# Mutations at the interface of a minibinder and a DUF4224 protein

A histidine, its ring able both to pack and to form hydrogen bonds, marked the helical part of the target site, alongside a loop bearing aromatic, aliphatic and basic side chains. The target was a DUF4224 domain-containing protein from Burkholderiales, possibly a single domain of it, and the binder was a 78-residue helical miniprotein. All complexes were computer models, and all binding outcomes were predicted from them rather than measured.

Target sequence: MATSLTLSKEELRDLTGYEQPSKQLAELHRRGFHRAYIGRHGLVLERAHYEAVCQGATEKAKPKVRPIIRTPAHA

Starting binder: SMRRRLEKMIREIREMLEAVKEVARRRGSKKLEDFAEENQIYFDVGKDMLKFGGDLEIIRDQLEDVREALEEIRRKLN

Modelled complex:
């Protein structure tokens, strides 16, 4: 099963709760998906953008955790 | 510059939207009110894309589509 580059119409309905593209788009922009737009074939939301925004929201809610250096220089 | 052109287009579209909404209110037309509301959404999205540093060519196309829709309906209204 191949993962598409953009969200499907079904995924957009599930994500936004709207069937109308204009309302879907407004909701997406309200949630921070500022790259969502209406293209020639309908609403476009790139999956990479969706994932990046979702990851950013998680990071904003929690402090970033950096890997701990395992071999500390002894001084 | 492209950004200056977009800002000019935004002002133009704002005025056109206000005019269509005025006609919708005066005629009590739900159809025209819905048309204006939909294009208001697309317009607001275009401004949001510009605010957040979006692709200027995509923003231009989005705003041009709104302007074309408003120009077409304005001709049909008078």
């Amino acid at each position: 099963m191949a993962t598409s580059l953009t969200l499907s119409k079904e995924e957009l309905r599930d994500l936004t709760g709207y069937e109308q593209p204009s309302k879907q788009l407004a909701e997406l922009h309200r949630r921070g998906f500022h790259r969502a737009y209406i293209g020639r074939h309908g609403l476009v939301l790139e999956r990479a953008h969706y994932e990046a925004v979702c990851q950013g929201a998680t990071e904003k809610a929690k402090p970033k955790v950096r890997p701990i250096i395992r071999t500390p220089a002894h001084a | 510059s492209m950004r200056r052109r977009l800002e000019k287009m935004i002002r133009e579209i704002r005025e056109m939207l206000e005019a269509v909404k005025e006609v919708a209110r005066r005629r009590g037309s739900k159809k025209l009110e819905d048309f204006a509301e939909e294009n208001q959404i697309y317009f607001d999205v275009g401004k949001d894309m510009l605010k957040f540093g979006g692709d200027l060519e995509i923003i231009r196309d989005q705003l041009e589509d709104v302007r074309e829709a408003l120009e077409e309906i304005r001709r049909k209204l008078n």

Every mutation was made in the binder. Each variant was built from, and compared with, the best design so far, called the parent sequence.

## Variant 1: Ser48 and Val62

Serine was put in place of Asp48, which had hydrogen-bonded to target His29 and His34, and valine in place of Gln62, which had grazed target Leu25, Tyr37 and Ile38. The variant came out far behind in the prediction and could not be placed reliably on the target. Losing the carboxylate's bonds may have contributed, although neither mutation was tested alone.

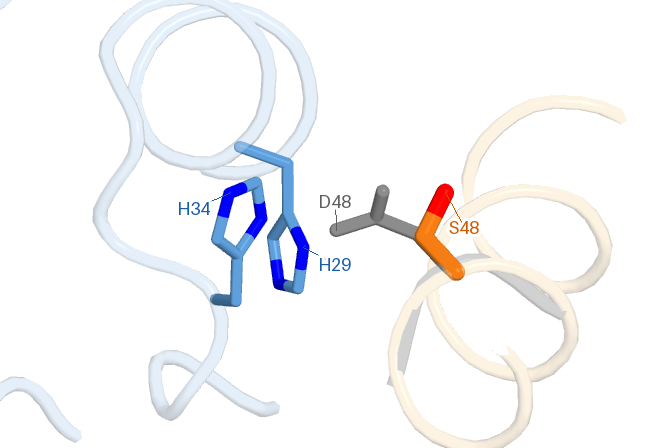
Serine in place of Asp48, overlaid on the parent pose, with the old side chain gray, the new one orange, and target His29 and His34 blue. These views use one predicted model apiece and draw its polar contacts as dashes; the text goes by what most predictions agree on, which may be fewer bonds.

## Variant 2: Asp49, Leu52 and Arg62

This variant carried aspartate in place of Met49, leucine in place of Phe52 and arginine in place of the lightly engaged Gln62. The methionine had rested against target Tyr37, and the phenylalanine against target His34. It ranked far lower, with no dependable binding mode. Trading nonpolar contact for charge was one possible cause.

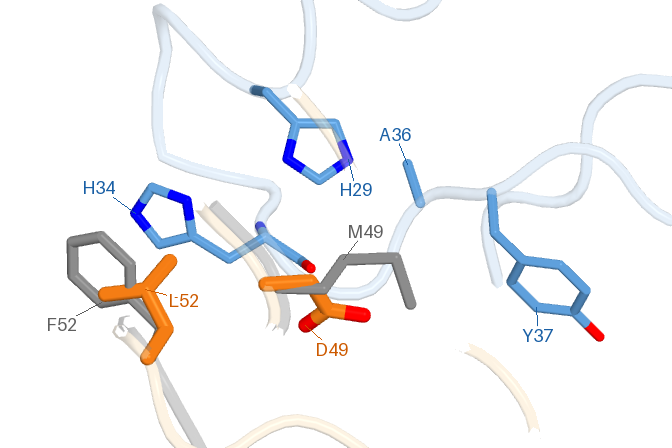
Binder mutations Asp49 and Leu52, overlaid on the parent pose, with target His29, His34, Ala36 and Tyr37.

## Variant 3: Ser45

Serine was introduced in place of Val45, which had packed against target Leu25 and His29. The modelled interaction got stronger, and this became the parent sequence. Serine kept both contacts and added a hydrogen bond to target His29, a plausible source of the gain in this setting. New hydrogen bonds also joined the binder's Gly53 backbone to target Arg35, and binder Gln62 to the target's Ile38 backbone.

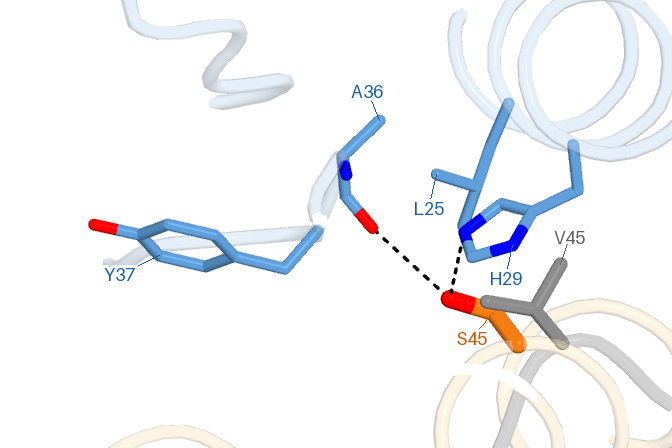
Serine in place of Val45, with target Leu25, His29, Ala36 and Tyr37.

## Variant 4: Arg42 and Gly48

Arginine went in place of Tyr42, whose ring had lain against target Ser22, Leu25 and Ile38, and glycine in place of Asp48, the partner of target His29 and His34. The pair was predicted to diminish binding sharply, and the binder's placement became uncertain. Either a charge beside nonpolar residues or a helix-loosening glycine could have been responsible.

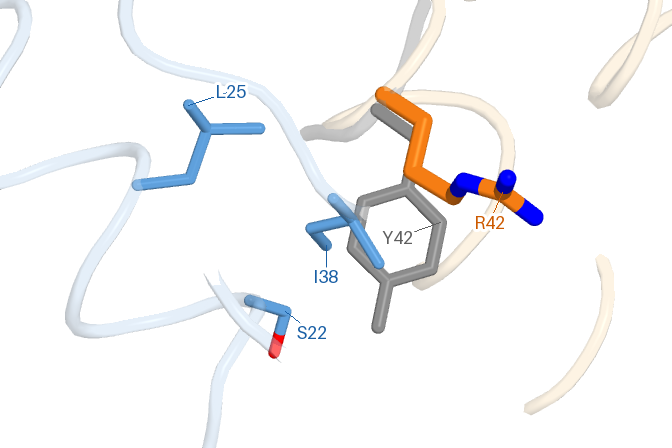
Arginine in place of Tyr42, with target Ser22, Leu25 and Ile38.

## Variant 5: Asp38, Leu42 and Val45

Aspartate in place of Glu38, which had only brushed target Ser22, accompanied leucine in place of Tyr42 and valine in place of Ser45, both neighbours of target Leu25. The combination was far inferior by the score. No reliable complex emerged to show which mutation mattered, though valine could not have kept serine's side-chain hydrogen bonding.

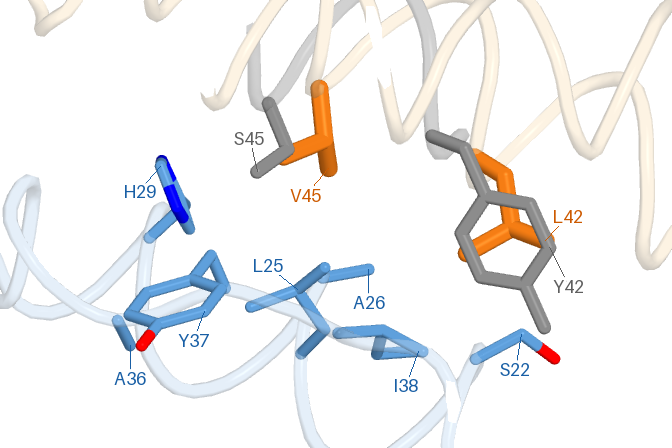
Binder mutations Val45 and Leu42, with target Ser22, Leu25, Ala26, His29, Ala36, Tyr37 and Ile38.

## Variant 6: Leu42

Leucine in place of Tyr42, which had spanned target Ser22, Leu25 and Ile38, was next tested alone. It ranked lower. Leucine reached only target Ile38, and the bond from binder Gly53 to target Arg35 disappeared, suggesting that the smaller side chain filled the patch less well in this background.

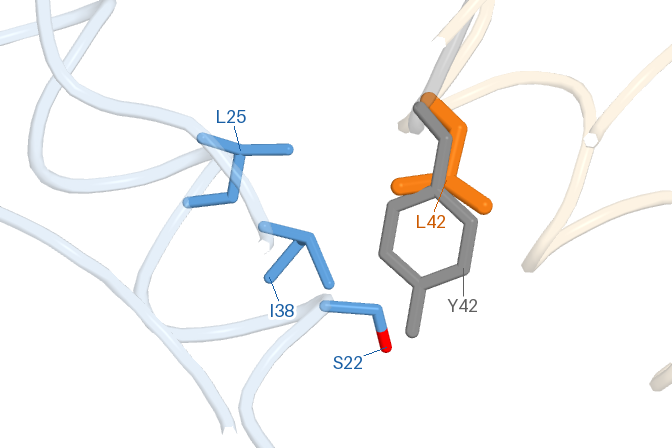
Leucine in place of Tyr42, with target Ser22, Leu25 and Ile38.

## Variant 7: Leu42, Val45 and His62

Leucine in place of Tyr42 and valine in place of Ser45, both beside target Leu25, were joined by histidine in place of Gln62, which had bonded to the target's Ile38 backbone. The modelled interaction got much weaker, leaving no trustworthy arrangement. Altering two hydrogen-bonding residues and a large packing residue together may have removed too much support.

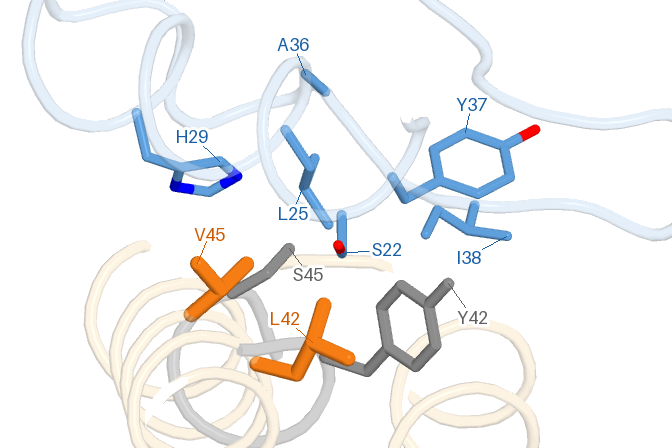
Binder mutations Val45 and Leu42, with target Ser22, Leu25, His29, Ala36, Tyr37 and Ile38.

## Variant 8: Leu38 and Glu54

Leucine stood in place of Glu38, and glutamate in place of the loop residue Gly54; the originals had grazed target Ser22 and Arg35, respectively. The prediction put this variant far behind, without a settled orientation. Such light contacts did not explain the loss, although the binder's loop may have needed glycine's flexibility.

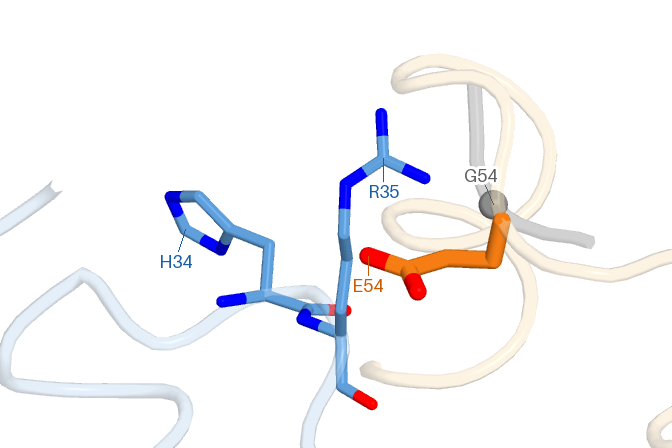
Glutamate in place of Gly54, overlaid on the parent pose, with target His34 and Arg35.

## Variant 9: Gln48, Asn55 and His65

The mutations were glutamine in place of Asp48, asparagine in place of Asp55 and histidine in place of Asp65. The first aspartate had bonded to target His29 and His34, the second had skimmed target Arg35, and the third had lacked a steady partner. The variant ranked far lower and had no well-defined complex. Removing three negative charges opposite an arginine-bearing target loop was a possible reason.

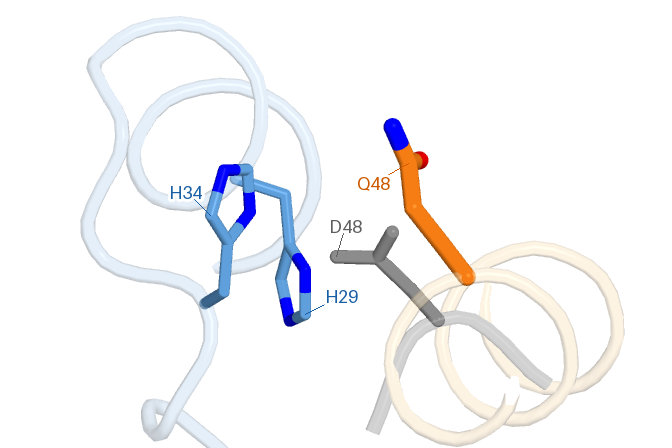
Glutamine in place of Asp48, with target His29 and His34.

## Variant 10: Thr41

Threonine was tried in place of Ile41, which had sat against Ser22 and Ala26 on the target helix. This was predicted to diminish binding greatly, and new contacts could not be assigned. Both residues are β-branched, so isoleucine's larger nonpolar surface was probably what mattered.

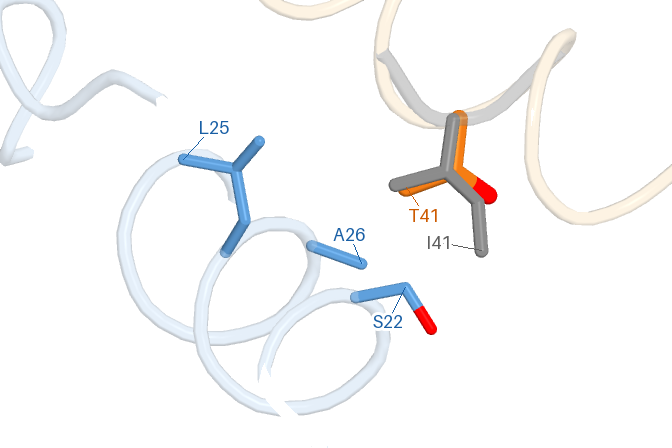
Threonine in place of Ile41, overlaid on the parent pose, with target Ser22, Leu25 and Ala26.

## Variant 11: Leu42 and His62

Leucine in place of Tyr42, which had covered target Ser22, Leu25 and Ile38, was paired with histidine in place of Gln62, the partner of the target's Ile38 backbone. The pair came out ahead in the prediction and was carried forward.

Leucine touched target Ser22, while histidine only grazed target Leu25. Binder Glu38 gained a hydrogen bond to target Gln20, binder Met49 took over from Ser45 against target His29, and binder Ile41 left target Ala26. Comparison with variant 6 credited histidine in this background, perhaps through a shift of the whole interface. Comparison with variant 7 showed that serine at binder position 45 was still much preferred to valine.

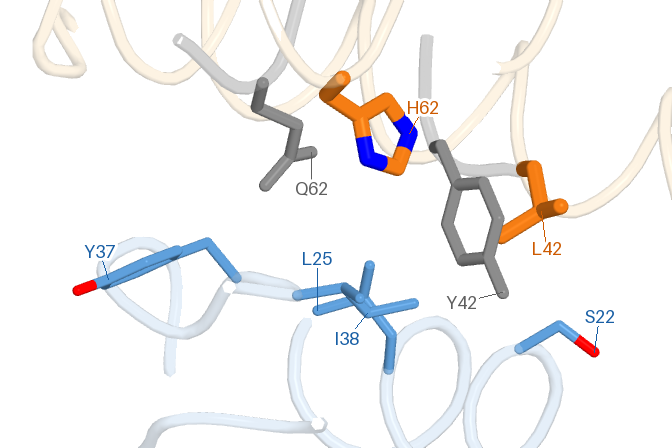
Binder mutations Leu42 and His62, with target Ser22, Leu25, Tyr37 and Ile38.

## Variant 12: Val45, Arg52 and Thr65

Valine was put in place of Ser45, arginine in place of Phe52 and threonine in place of Asp65. Serine had contacted target Leu25 and phenylalanine target His34, while aspartate had no steady partner. The set was predicted to boost binding greatly and gave the new parent sequence.

Valine packed against target Leu25 and His29, and arginine both lay against target His34 and hydrogen-bonded to it. Threonine contacted target Ile38 and Gly39, bonding to the former's backbone. Binder Leu42 reached target Ile38, and target Arg35 gained a salt bridge from binder Asp55 and packing from binder Ile58, although binder Asp48 lost its histidine bonds. Only Arg52 and Thr65 distinguished this binder from variant 7, so one or both had offset valine's earlier cost, probably by securing the target loop.

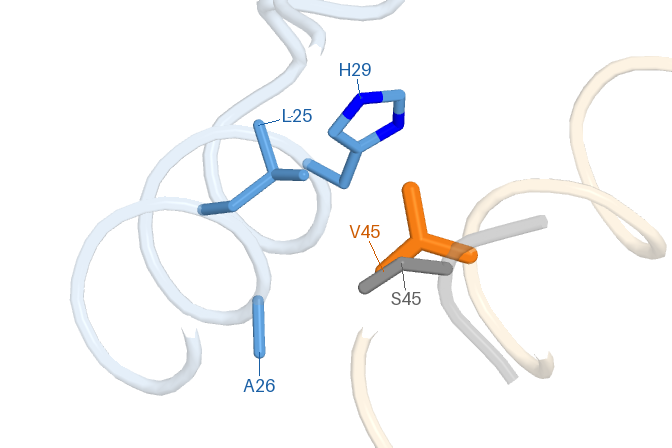
Valine in place of Ser45, with target Leu25, Ala26 and His29.

## Variant 13: Arg42

Arginine was introduced in place of Leu42, by then nestled among target Ser22, Leu25 and Ile38. By the score, the result was far inferior. Arginine retained only target Ile38, against which binder His62 and Thr65 no longer packed, and binder Ile58 left target Arg35. As variant 4 had hinted, this largely nonpolar patch seemed unsuited to a long, charged side chain.

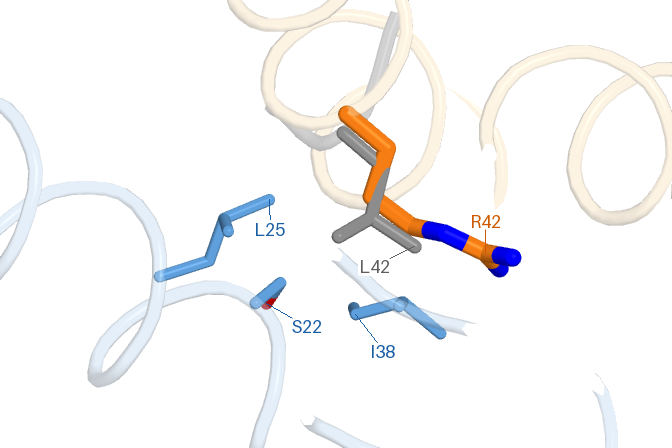
Arginine in place of Leu42, with target Ser22, Leu25 and Ile38.

## Variant 14: Thr38, Tyr65 and Trp68

This variant had threonine in place of Glu38, tyrosine in place of Thr65 and tryptophan in place of Glu68. The originals had made, respectively, hydrogen bonds to the target's Gln20 and Ile38 backbone and a salt bridge to its Arg40. It came out far behind in the prediction, with no credible docking. Lost polar links and crowding by two large rings were both plausible causes.

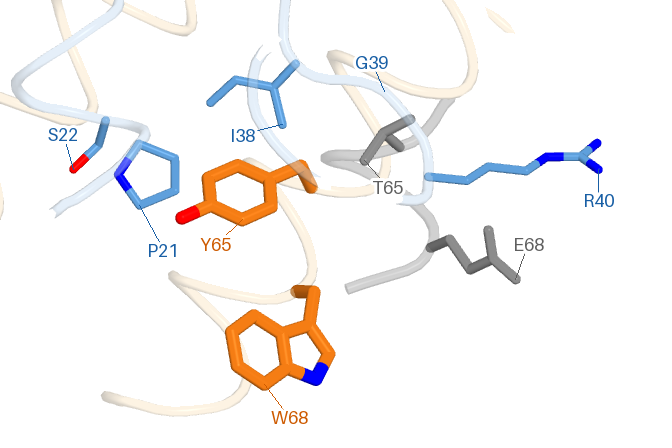
Binder mutations Tyr65 and Trp68, with target Pro21, Ser22, Ile38, Gly39 and Arg40.

## Variant 15: Gln38

Glutamine went in place of Glu38, which had touched and hydrogen-bonded to target Gln20. The modelled interaction became much weaker and its geometry uncertain. Because glutamine nearly matches glutamate in shape, the negative charge appeared to matter.

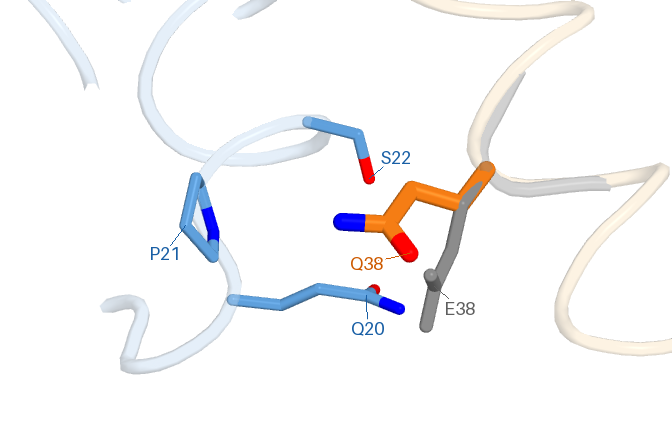
Glutamine in place of Glu38, overlaid on the parent pose, with target Gln20, Pro21 and Ser22.

## Variant 16: Lys52, Glu61 and Leu68

Lysine stood in place of Arg52, glutamate in place of Asp61 and leucine in place of Glu68. In that order, the old residues had bonded to target His34, skimmed target Tyr37 and Ile38, and paired with target Arg40. The variant ranked about level with the parent sequence, which was retained. Lysine and leucine found no steady partners, but the new glutamate packed against target Tyr37 and hydrogen-bonded to it, possibly balancing those losses.

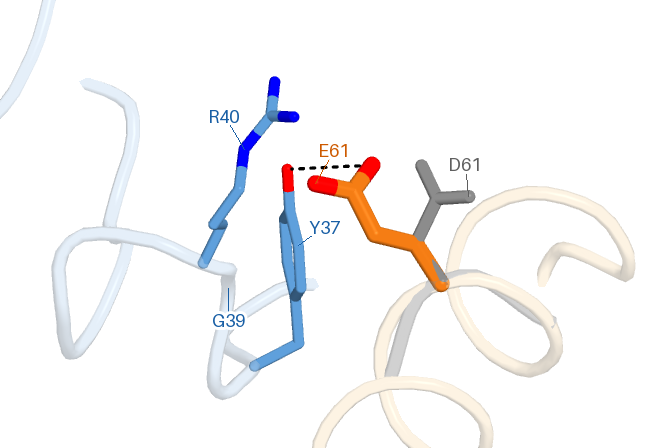
Glutamate in place of Asp61, with target Tyr37, Gly39 and Arg40.

## Variant 17: His38, Met42 and Asp68

Histidine in place of Glu38 and aspartate in place of Glu68 altered the partners of target Gln20 and Arg40, while methionine in place of Leu42 altered the contact with target Ser22, Leu25 and Ile38. The variant ranked far lower and could not be positioned with confidence. Given variant 15, losing binder Glu38 may have been sufficient.

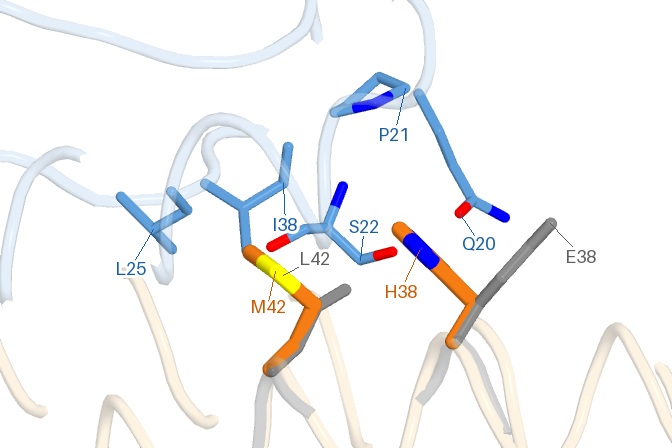
Binder mutations Met42 and His38, overlaid on the parent pose, with target Gln20, Pro21, Ser22, Leu25 and Ile38.

## The design carrying Leu42, Arg52, His62 and Thr65

Variant 12 was the best overall, ranking far higher than the starting binder, with a confidently predicted interface. It carried leucine in place of Tyr42, arginine in place of Phe52, histidine in place of Gln62 and threonine in place of Asp65; position 45 had returned to valine.

Final binder: SMRRRLEKMIREIREMLEAVKEVARRRGSKKLEDFAEENQILFDVGKDMLKRGGDLEIIRDHLETVREALEEIRRKLN

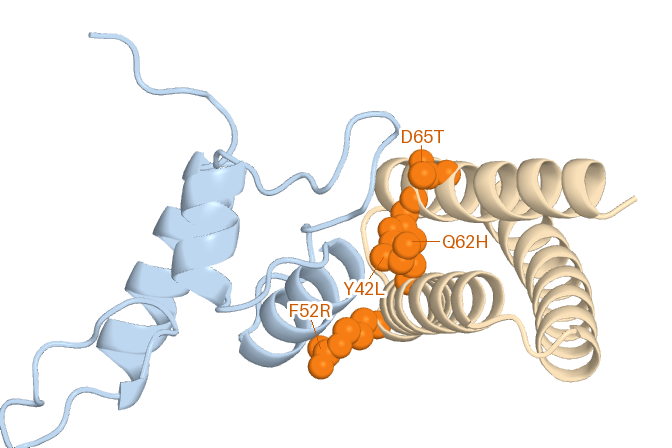
The final complex, with the target pale blue, the binder pale orange and side chains that differ from the start as orange spheres.

Against the target helix at Ser22, Leu25 and His29, the predictions favored a nonpolar binder face of Ile41, Leu42, Val45 and Met49, flanked by a glutamate at binder position 38 reaching target Gln20. The leucine and valine depended on context: the former was favored only alongside binder His62, and the latter only once Arg52 and Thr65 were present too.

Along the target loop, they favored packing mixed with polar bonds. Binder Arg52 met target His34, binder Asp55 and Ile58 met target Arg35, and binder Ile58 and His62 lay against target Tyr37. Binder His62 and Thr65 hydrogen-bonded to the target's Ile38 backbone. The contacts of binder Arg52 and Glu68, the latter with target Arg40, appeared replaceable when binder Glu61 was present.

The clearest binder mutations to avoid, by prediction, were glutamine at 38, threonine at 41 and arginine at 42. Every variant that replaced binder Asp48 also fell far behind, though always with other mutations, so keeping it was the cautious choice.